Biochemist: The target is a putative bacterial pterin-4-alpha-carbinolamine dehydratase.

Target sequence: MKAISEKQINERLKEFEGWEYQEGALHTIFEFEDFKEAFSAMTRIAFECENLNHHPEWSNVYNSLEIYLSTHDADGVTEKDFELAAIIDELIG

Starting minibinder: GKRIRVVVKIGNSYITLILEDGKISSVKFSEDSELLIEVDDDNSPYIEVDLSNMKSFSEEDAKAFTDRVIDLLKKLS

Structure prediction before any mutation:
């Protein structure tokens, strides 16, 4: 799977609210009411990552979930990253 | 203070929780199990969920699982 050009990434991002292209990846931050809600969301996303066989890089500080999506083997953003972003938006949304 | 590390495995995904002095100080998600296996020699608790056998994983399922993890953390703190 090949990395998508920055021009195409920015065009595709017009369909996404809250996501940006940063540091070679799709990037967003979600804020939750509390840790329980943040952790619950992470478990749902992890389940979908297993279904897609595609896993984000992310971290959580308190009620904040910061997500970076990229494809290591392509050294950039691919269609799988956009597919996962859409799934994450649907789960958290 | 007392530091407890809990590793939650969901398929090939790992969620690592660090508890310091009874409070969750960080949570990290990783696919690379080798980094998570270097957990402290104190035999930090390890919770594994095998998603390959699940029919579905709903919002209600996730909240119930989260409640069980939080209860475990309280017992370890």

Structural biologist: Every structure and outcome here is a computed prediction, with no binding measured.

Biochemist: What does Gly11Ser/Ser13Pro/Leu17Gln/Glu31Thr do to the binder?

Structural biologist: It is predicted to weaken binding greatly, leaving no reliable pose. Originally, Ser13 and Glu31 hydrogen-bond to target His55, and Leu17 rests against target Phe35 and Phe39. Proline may disrupt its strand and glutamine may suit those rings poorly, but neither is tested alone.

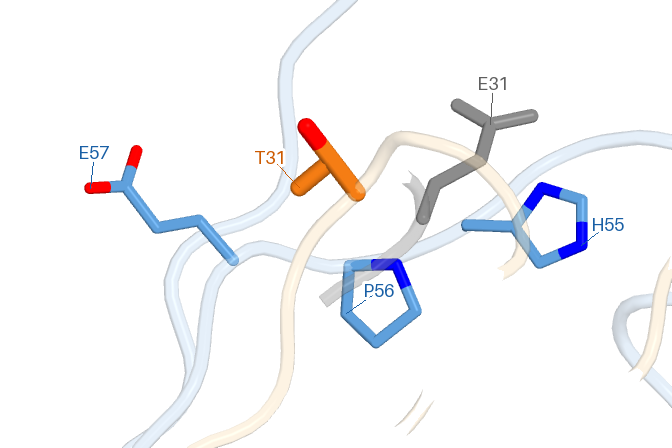
Glu31Thr near target His55, with the old side chain gray, the new one orange and target residues blue. Here and below, any dashes link polar atoms that lie close in one sampled model; the discussion ignores those that don't recur across predictions.

Biochemist: And Asn12Ser alone?

Structural biologist: That is predicted to weaken binding. This loop position keeps its backbone hydrogen bond to target Glu50 and adds another, so the contacts don't explain the loss.

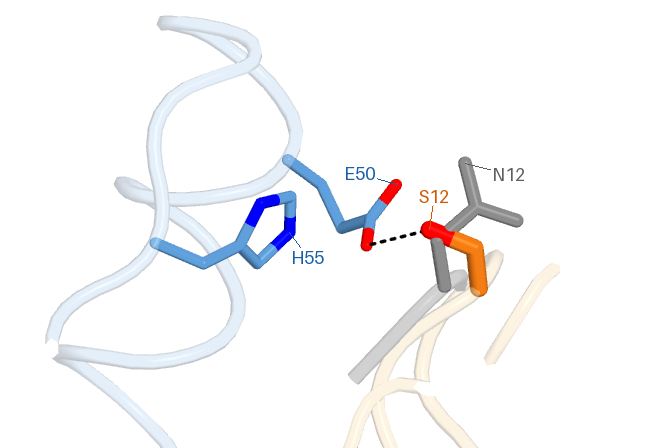
Asn12Ser beside target Glu50 and His55.

Biochemist: What about Asn12Ile/Ser13Asn/Leu51Phe/Glu59Tyr?

Structural biologist: Predicted binding is much weaker, with no dependable placement. The swaps alter the binder's partners for target Glu50, His55, Phe47 and Arg44 at once, so the cause is unclear.

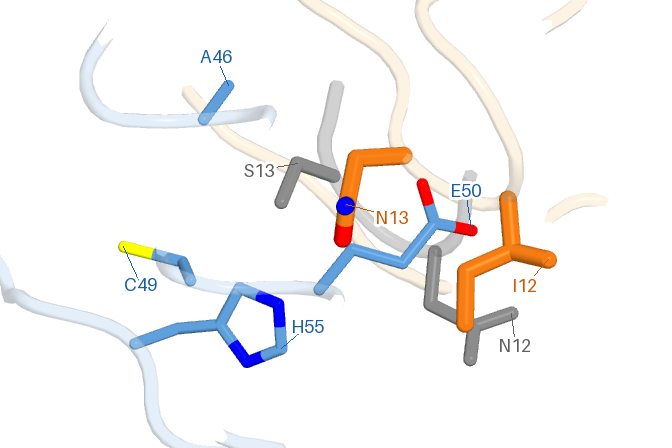
Ser13Asn and Asn12Ile near target Glu50 and His55.

Biochemist: How does Ile10Val/Phe29Ala/Leu51Phe/Ala62Leu fare?

Structural biologist: Binding is predicted to weaken sharply, and the pose is uncertain. Shrinking Ile10 and Phe29 may uncover target Ala46, Phe47 and Trp58, while leucine at helix position 62 could crowd target Ser40 and Arg44.

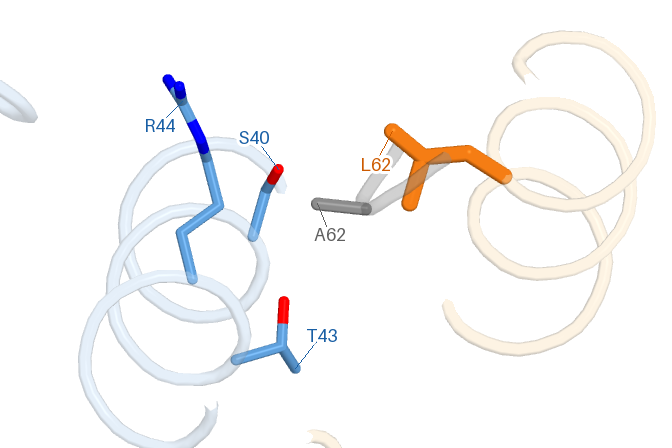
Ala62Leu, overlaid on the earlier pose, near target Ser40 and Arg44.

Biochemist: And Asn12Ser/Glu31Arg/Met54Leu/Phe57Tyr?

Structural biologist: This set is predicted to strengthen binding greatly and becomes the working design. In the binder's loop, Leu54 settles against target Phe47, which methionine only grazed. Tyr57 keeps phenylalanine's contacts with target Thr43, Arg44 and Phe47 and adds a hydrogen bond to Thr43. Ser12 and Ser13 both bond to target Glu50, while Arg31 lies against target His55 without glutamate's hydrogen bond. No swap can take sole credit, and Asn12Ser was unfavorable alone.

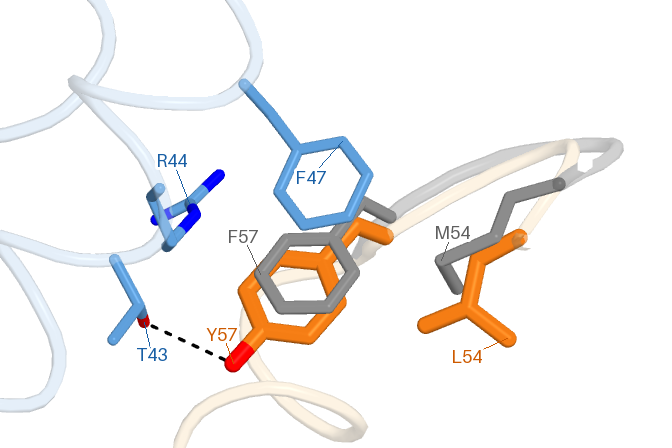
Phe57Tyr and Met54Leu beside target Thr43, Arg44 and Phe47.

Biochemist: From there, what does Val8Ala/Ile24Leu/Val27Ala/Ser58Thr do?

Structural biologist: It is predicted to weaken binding. Binder strand residues Ile24 and Val27 both leave target Phe35 when replaced, and Ala27 meets target Met42 instead. Uncovering that aromatic ring plausibly contributes.

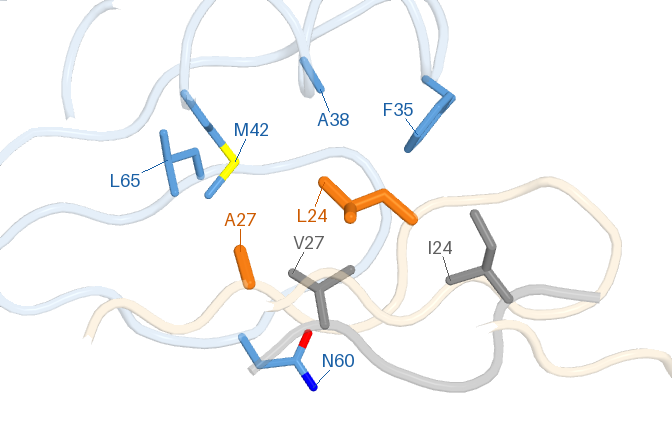
Val27Ala and Ile24Leu near target Phe35, Met42 and Asn60.

Biochemist: What happens with Gly11Ala/Ser12Met/Phe29Tyr/Asp67Phe?

Structural biologist: A large weakening is predicted, without a credible pose. Binder Asp67 had a salt bridge to target Lys36, which phenylalanine cannot make, and methionine lacks Ser12's hydroxyl for target Glu50. Either could matter, as could the other swaps.

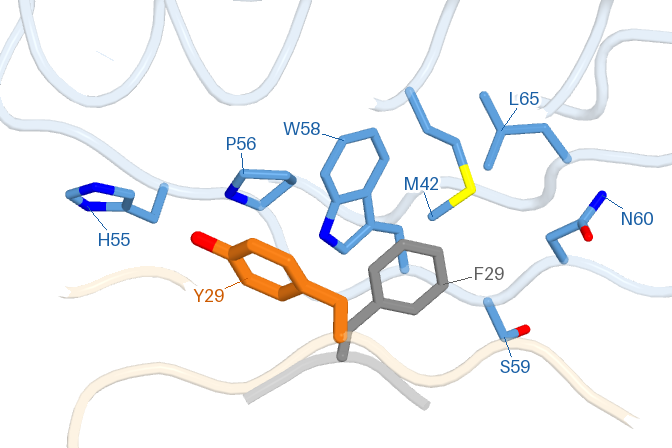
Phe29Tyr near target Met42, Trp58 and Asn60.

Biochemist: And Phe29Gln/Tyr57Leu/Ala62Ser/Asp67Ala?

Structural biologist: Predicted binding weakens considerably. Binder Phe29 covered target Met42, Trp58, Ser59 and Asn60, whereas glutamine just brushes Trp58. Leu57 loses target Thr43, and the salt bridge goes. New hydrogen bonds to target Ser40 and Arg44 apparently cannot compensate.

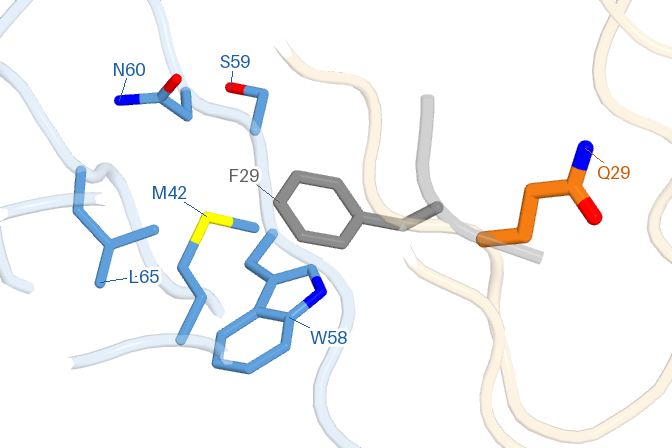
Phe29Gln near target Met42 and Trp58.

Biochemist: What about Val8Ala/Phe29Tyr/Ser58Lys/Lys63Arg?

Structural biologist: These are predicted to weaken binding substantially. Of phenylalanine's target partners, Tyr29 retains only Trp58, and binder Ser13 loses its bond to target His55. The added hydroxyl may fit this largely nonpolar site badly, though the accompanying swaps blur that inference.

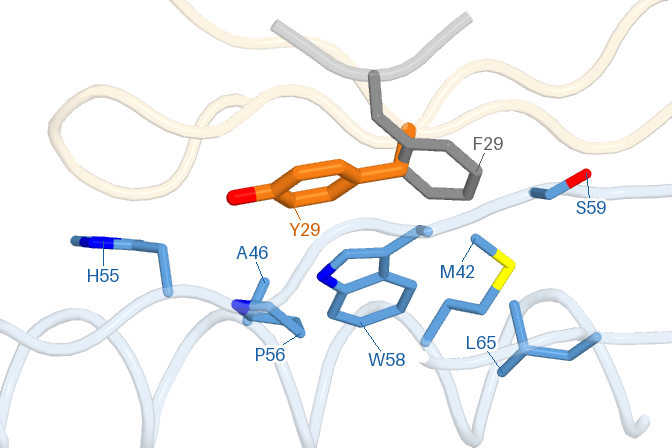
Phe29Tyr near target Met42, His55 and Trp58.

Biochemist: What does Phe29Pro do by itself?

Structural biologist: It is predicted to weaken binding greatly. Proline reaches only target Trp58, and binder Ser13 and Val27 release target Glu50 and Phe35 respectively. Proline lacks both the aromatic surface and a backbone NH, so packing and strand shape probably suffer together.

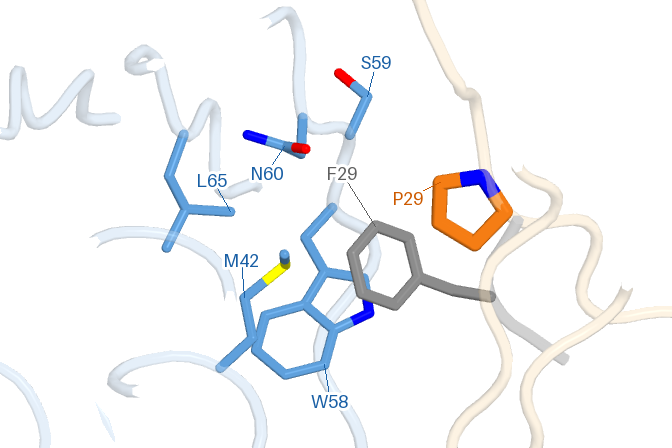
Phe29Pro near target Met42 and Trp58.

Biochemist: How about Tyr57Gly/Glu59Asp/Phe65Met/Val69Thr?

Structural biologist: Much weaker binding is predicted, and no pose is trustworthy. Glycine removes the ring lying across target Thr43, Arg44 and Phe47. Binder helix residues Phe65 and Val69 also covered target Phe39, so lost nonpolar contact is a likely factor.

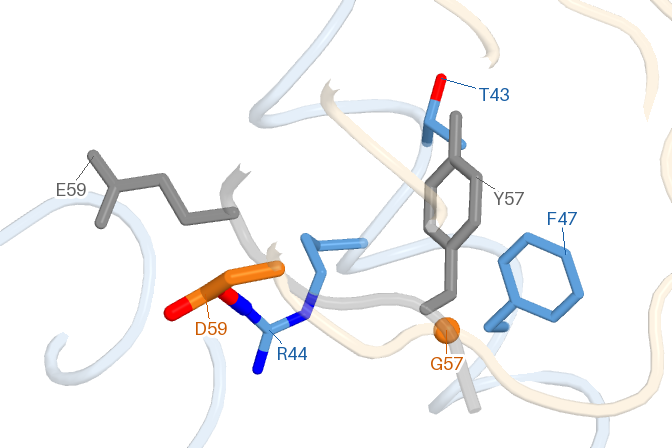
Tyr57Gly and Glu59Asp near target Thr43, Arg44 and Phe47.

Biochemist: And Ser13Ile?

Structural biologist: It is predicted to strengthen binding, and it joins the working design. This strand position gives up hydrogen bonds to target Glu50 and His55, and instead nestles against both and against Ala46. Filling that space with a branched, nonpolar group seems worth more than polar bonds that compete with water.

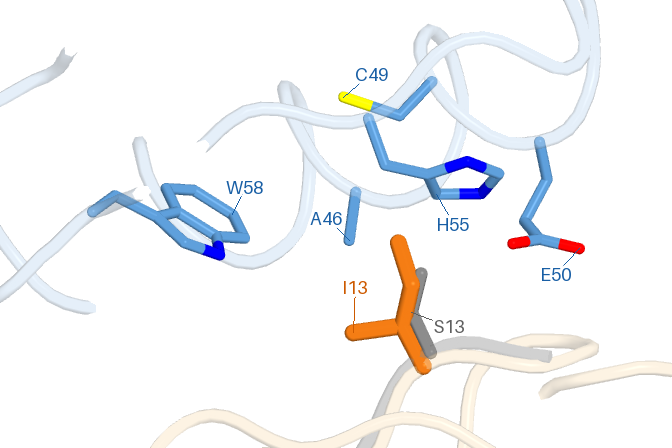
Ser13Ile beside target Ala46, Glu50 and His55.

Biochemist: What comes of Ser12Lys/Arg31Lys/Tyr57Lys/Phe65Met?

Structural biologist: Binding is predicted to weaken steeply, with no settled pose. The binder loses aromatic rings that faced target Phe47 and Phe39, and Lys57 might be repelled by target Arg44. Their separate effects are unknown.

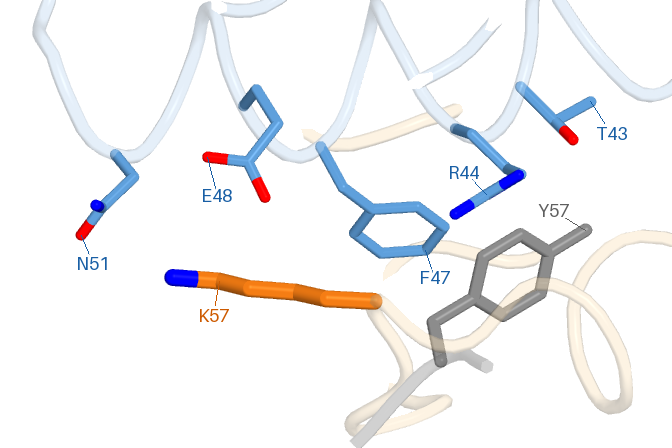
Tyr57Lys near target Thr43, Arg44 and Phe47.

Biochemist: And Tyr57Ile?

Structural biologist: Predicted binding weakens. Isoleucine still contacts target Thr43, Arg44 and Phe47 but cannot hydrogen-bond to Thr43, and binder Val69 slips off target Phe39. Tyrosine's ring and hydroxyl appear to offer more than nonpolar bulk alone.

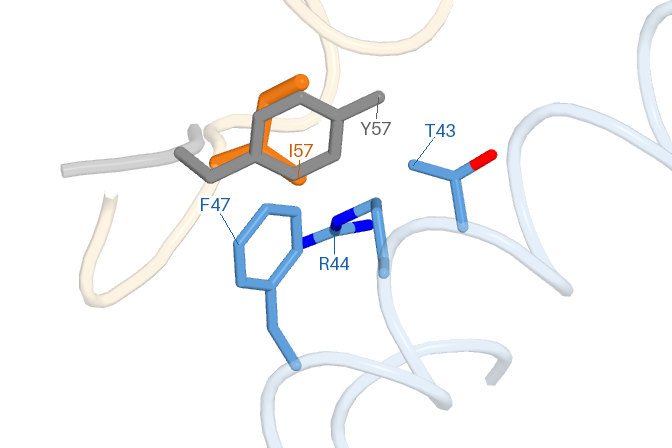
Tyr57Ile beside target Thr43, Arg44 and Phe47.

Biochemist: What does Phe29Pro do with Ile13 present?

Structural biologist: Again it is predicted to weaken binding greatly. Proline keeps target Met42 and Trp58 but loses Ser59 and Asn60, and binder Val27 leaves target Phe35 and Asn60. A preference for phenylalanine fits both backgrounds.

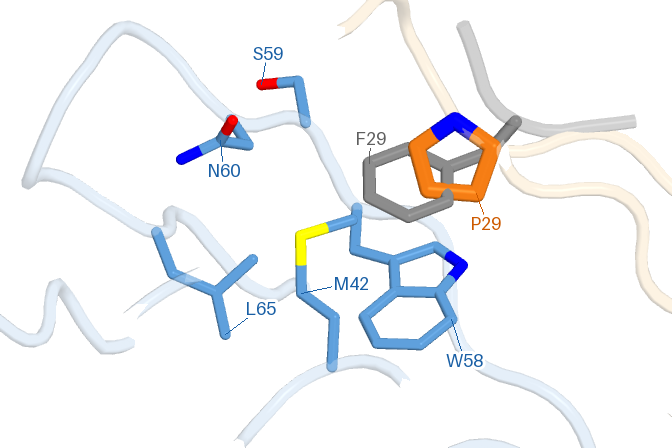
Phe29Pro near target Met42, Trp58 and Asn60.

Biochemist: What about Glu59Lys?

Structural biologist: Predicted binding is essentially unchanged, so the working design keeps glutamate. Either residue at this helix position leans on target Arg44, suggesting that the contact depends little on charge.

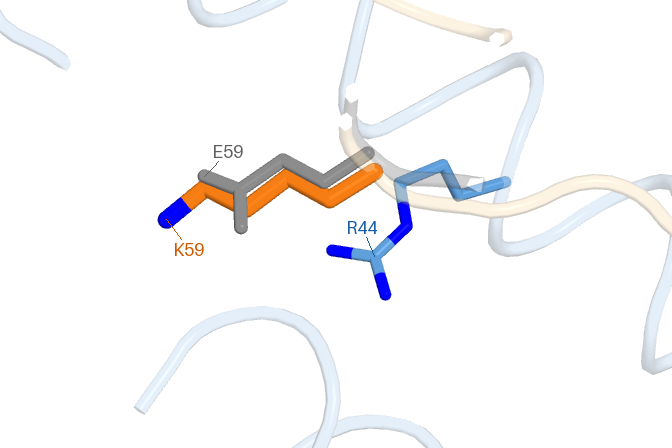
Glu59Lys beside target Arg44.

Biochemist: And Lys63Asp?

Structural biologist: It is predicted to weaken binding greatly. Lysine, on the binder's helix, only skims target Ser40, while aspartate hydrogen-bonds to it, so the contacts don't account for the drop. Repulsion from nearby target Glu37 is one possibility.

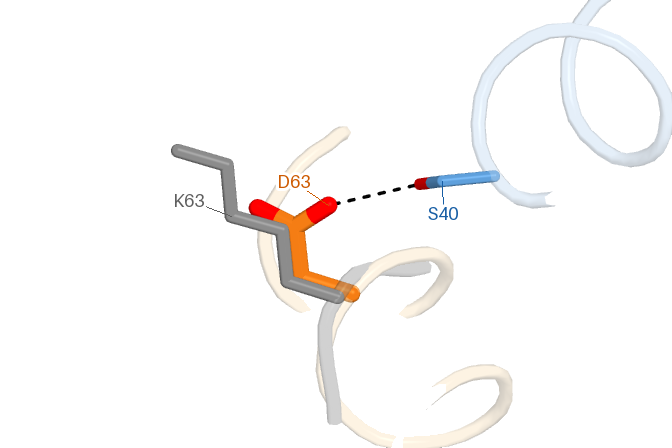
Lys63Asp beside target Ser40.

Biochemist: Which design is best overall?

Structural biologist: The one carrying Asn12Ser/Ser13Ile/Glu31Arg/Met54Leu/Phe57Tyr. It is predicted to bind far more strongly than the start, with a confidently modelled interface.

Final sequence: GKRIRVVVKIGSIYITLILEDGKISSVKFSRDSELLIEVDDDNSPYIEVDLSNLKSYSEEDAKAFTDRVIDLLKKLS

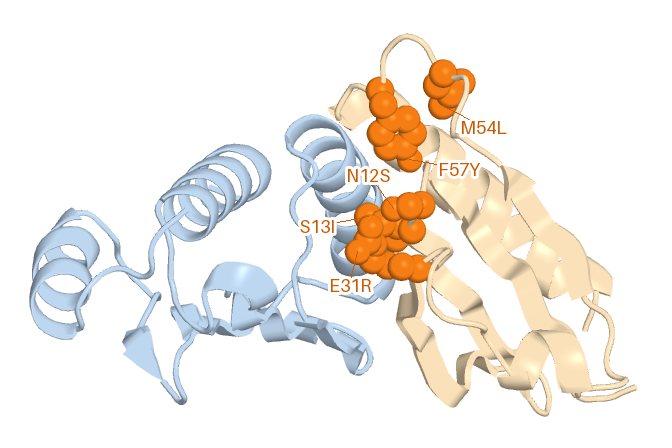
The final complex, with the target pale blue, the binder pale orange and changed side chains as orange spheres.

Biochemist: What does this target want from a binder?

Structural biologist: The predictions favor nonpolar cover over its helical face and neighboring strand. Single swaps give the clearest evidence: phenylalanine at binder position 29 against target Met42 and Trp58, isoleucine at 13 against target Ala46, Glu50 and His55, and tyrosine at 57 across target Thr43, Arg44 and Phe47.

With less direct support, they favor binder Ile10 and Leu54 on target Phe47, binder Ile24 and Val27 on target Phe35, and binder Leu17, Phe65 and Val69 on target Phe39. The best design also pairs its Asp67 with target Lys36 and its Ser12 with target Glu50, while position 59 tolerates either charge.

They disfavor proline at 29, isoleucine at 57 and aspartate at 63, and probably any trimming of the aromatic contacts. An added hydrogen bond alone is no assurance of stronger predicted binding.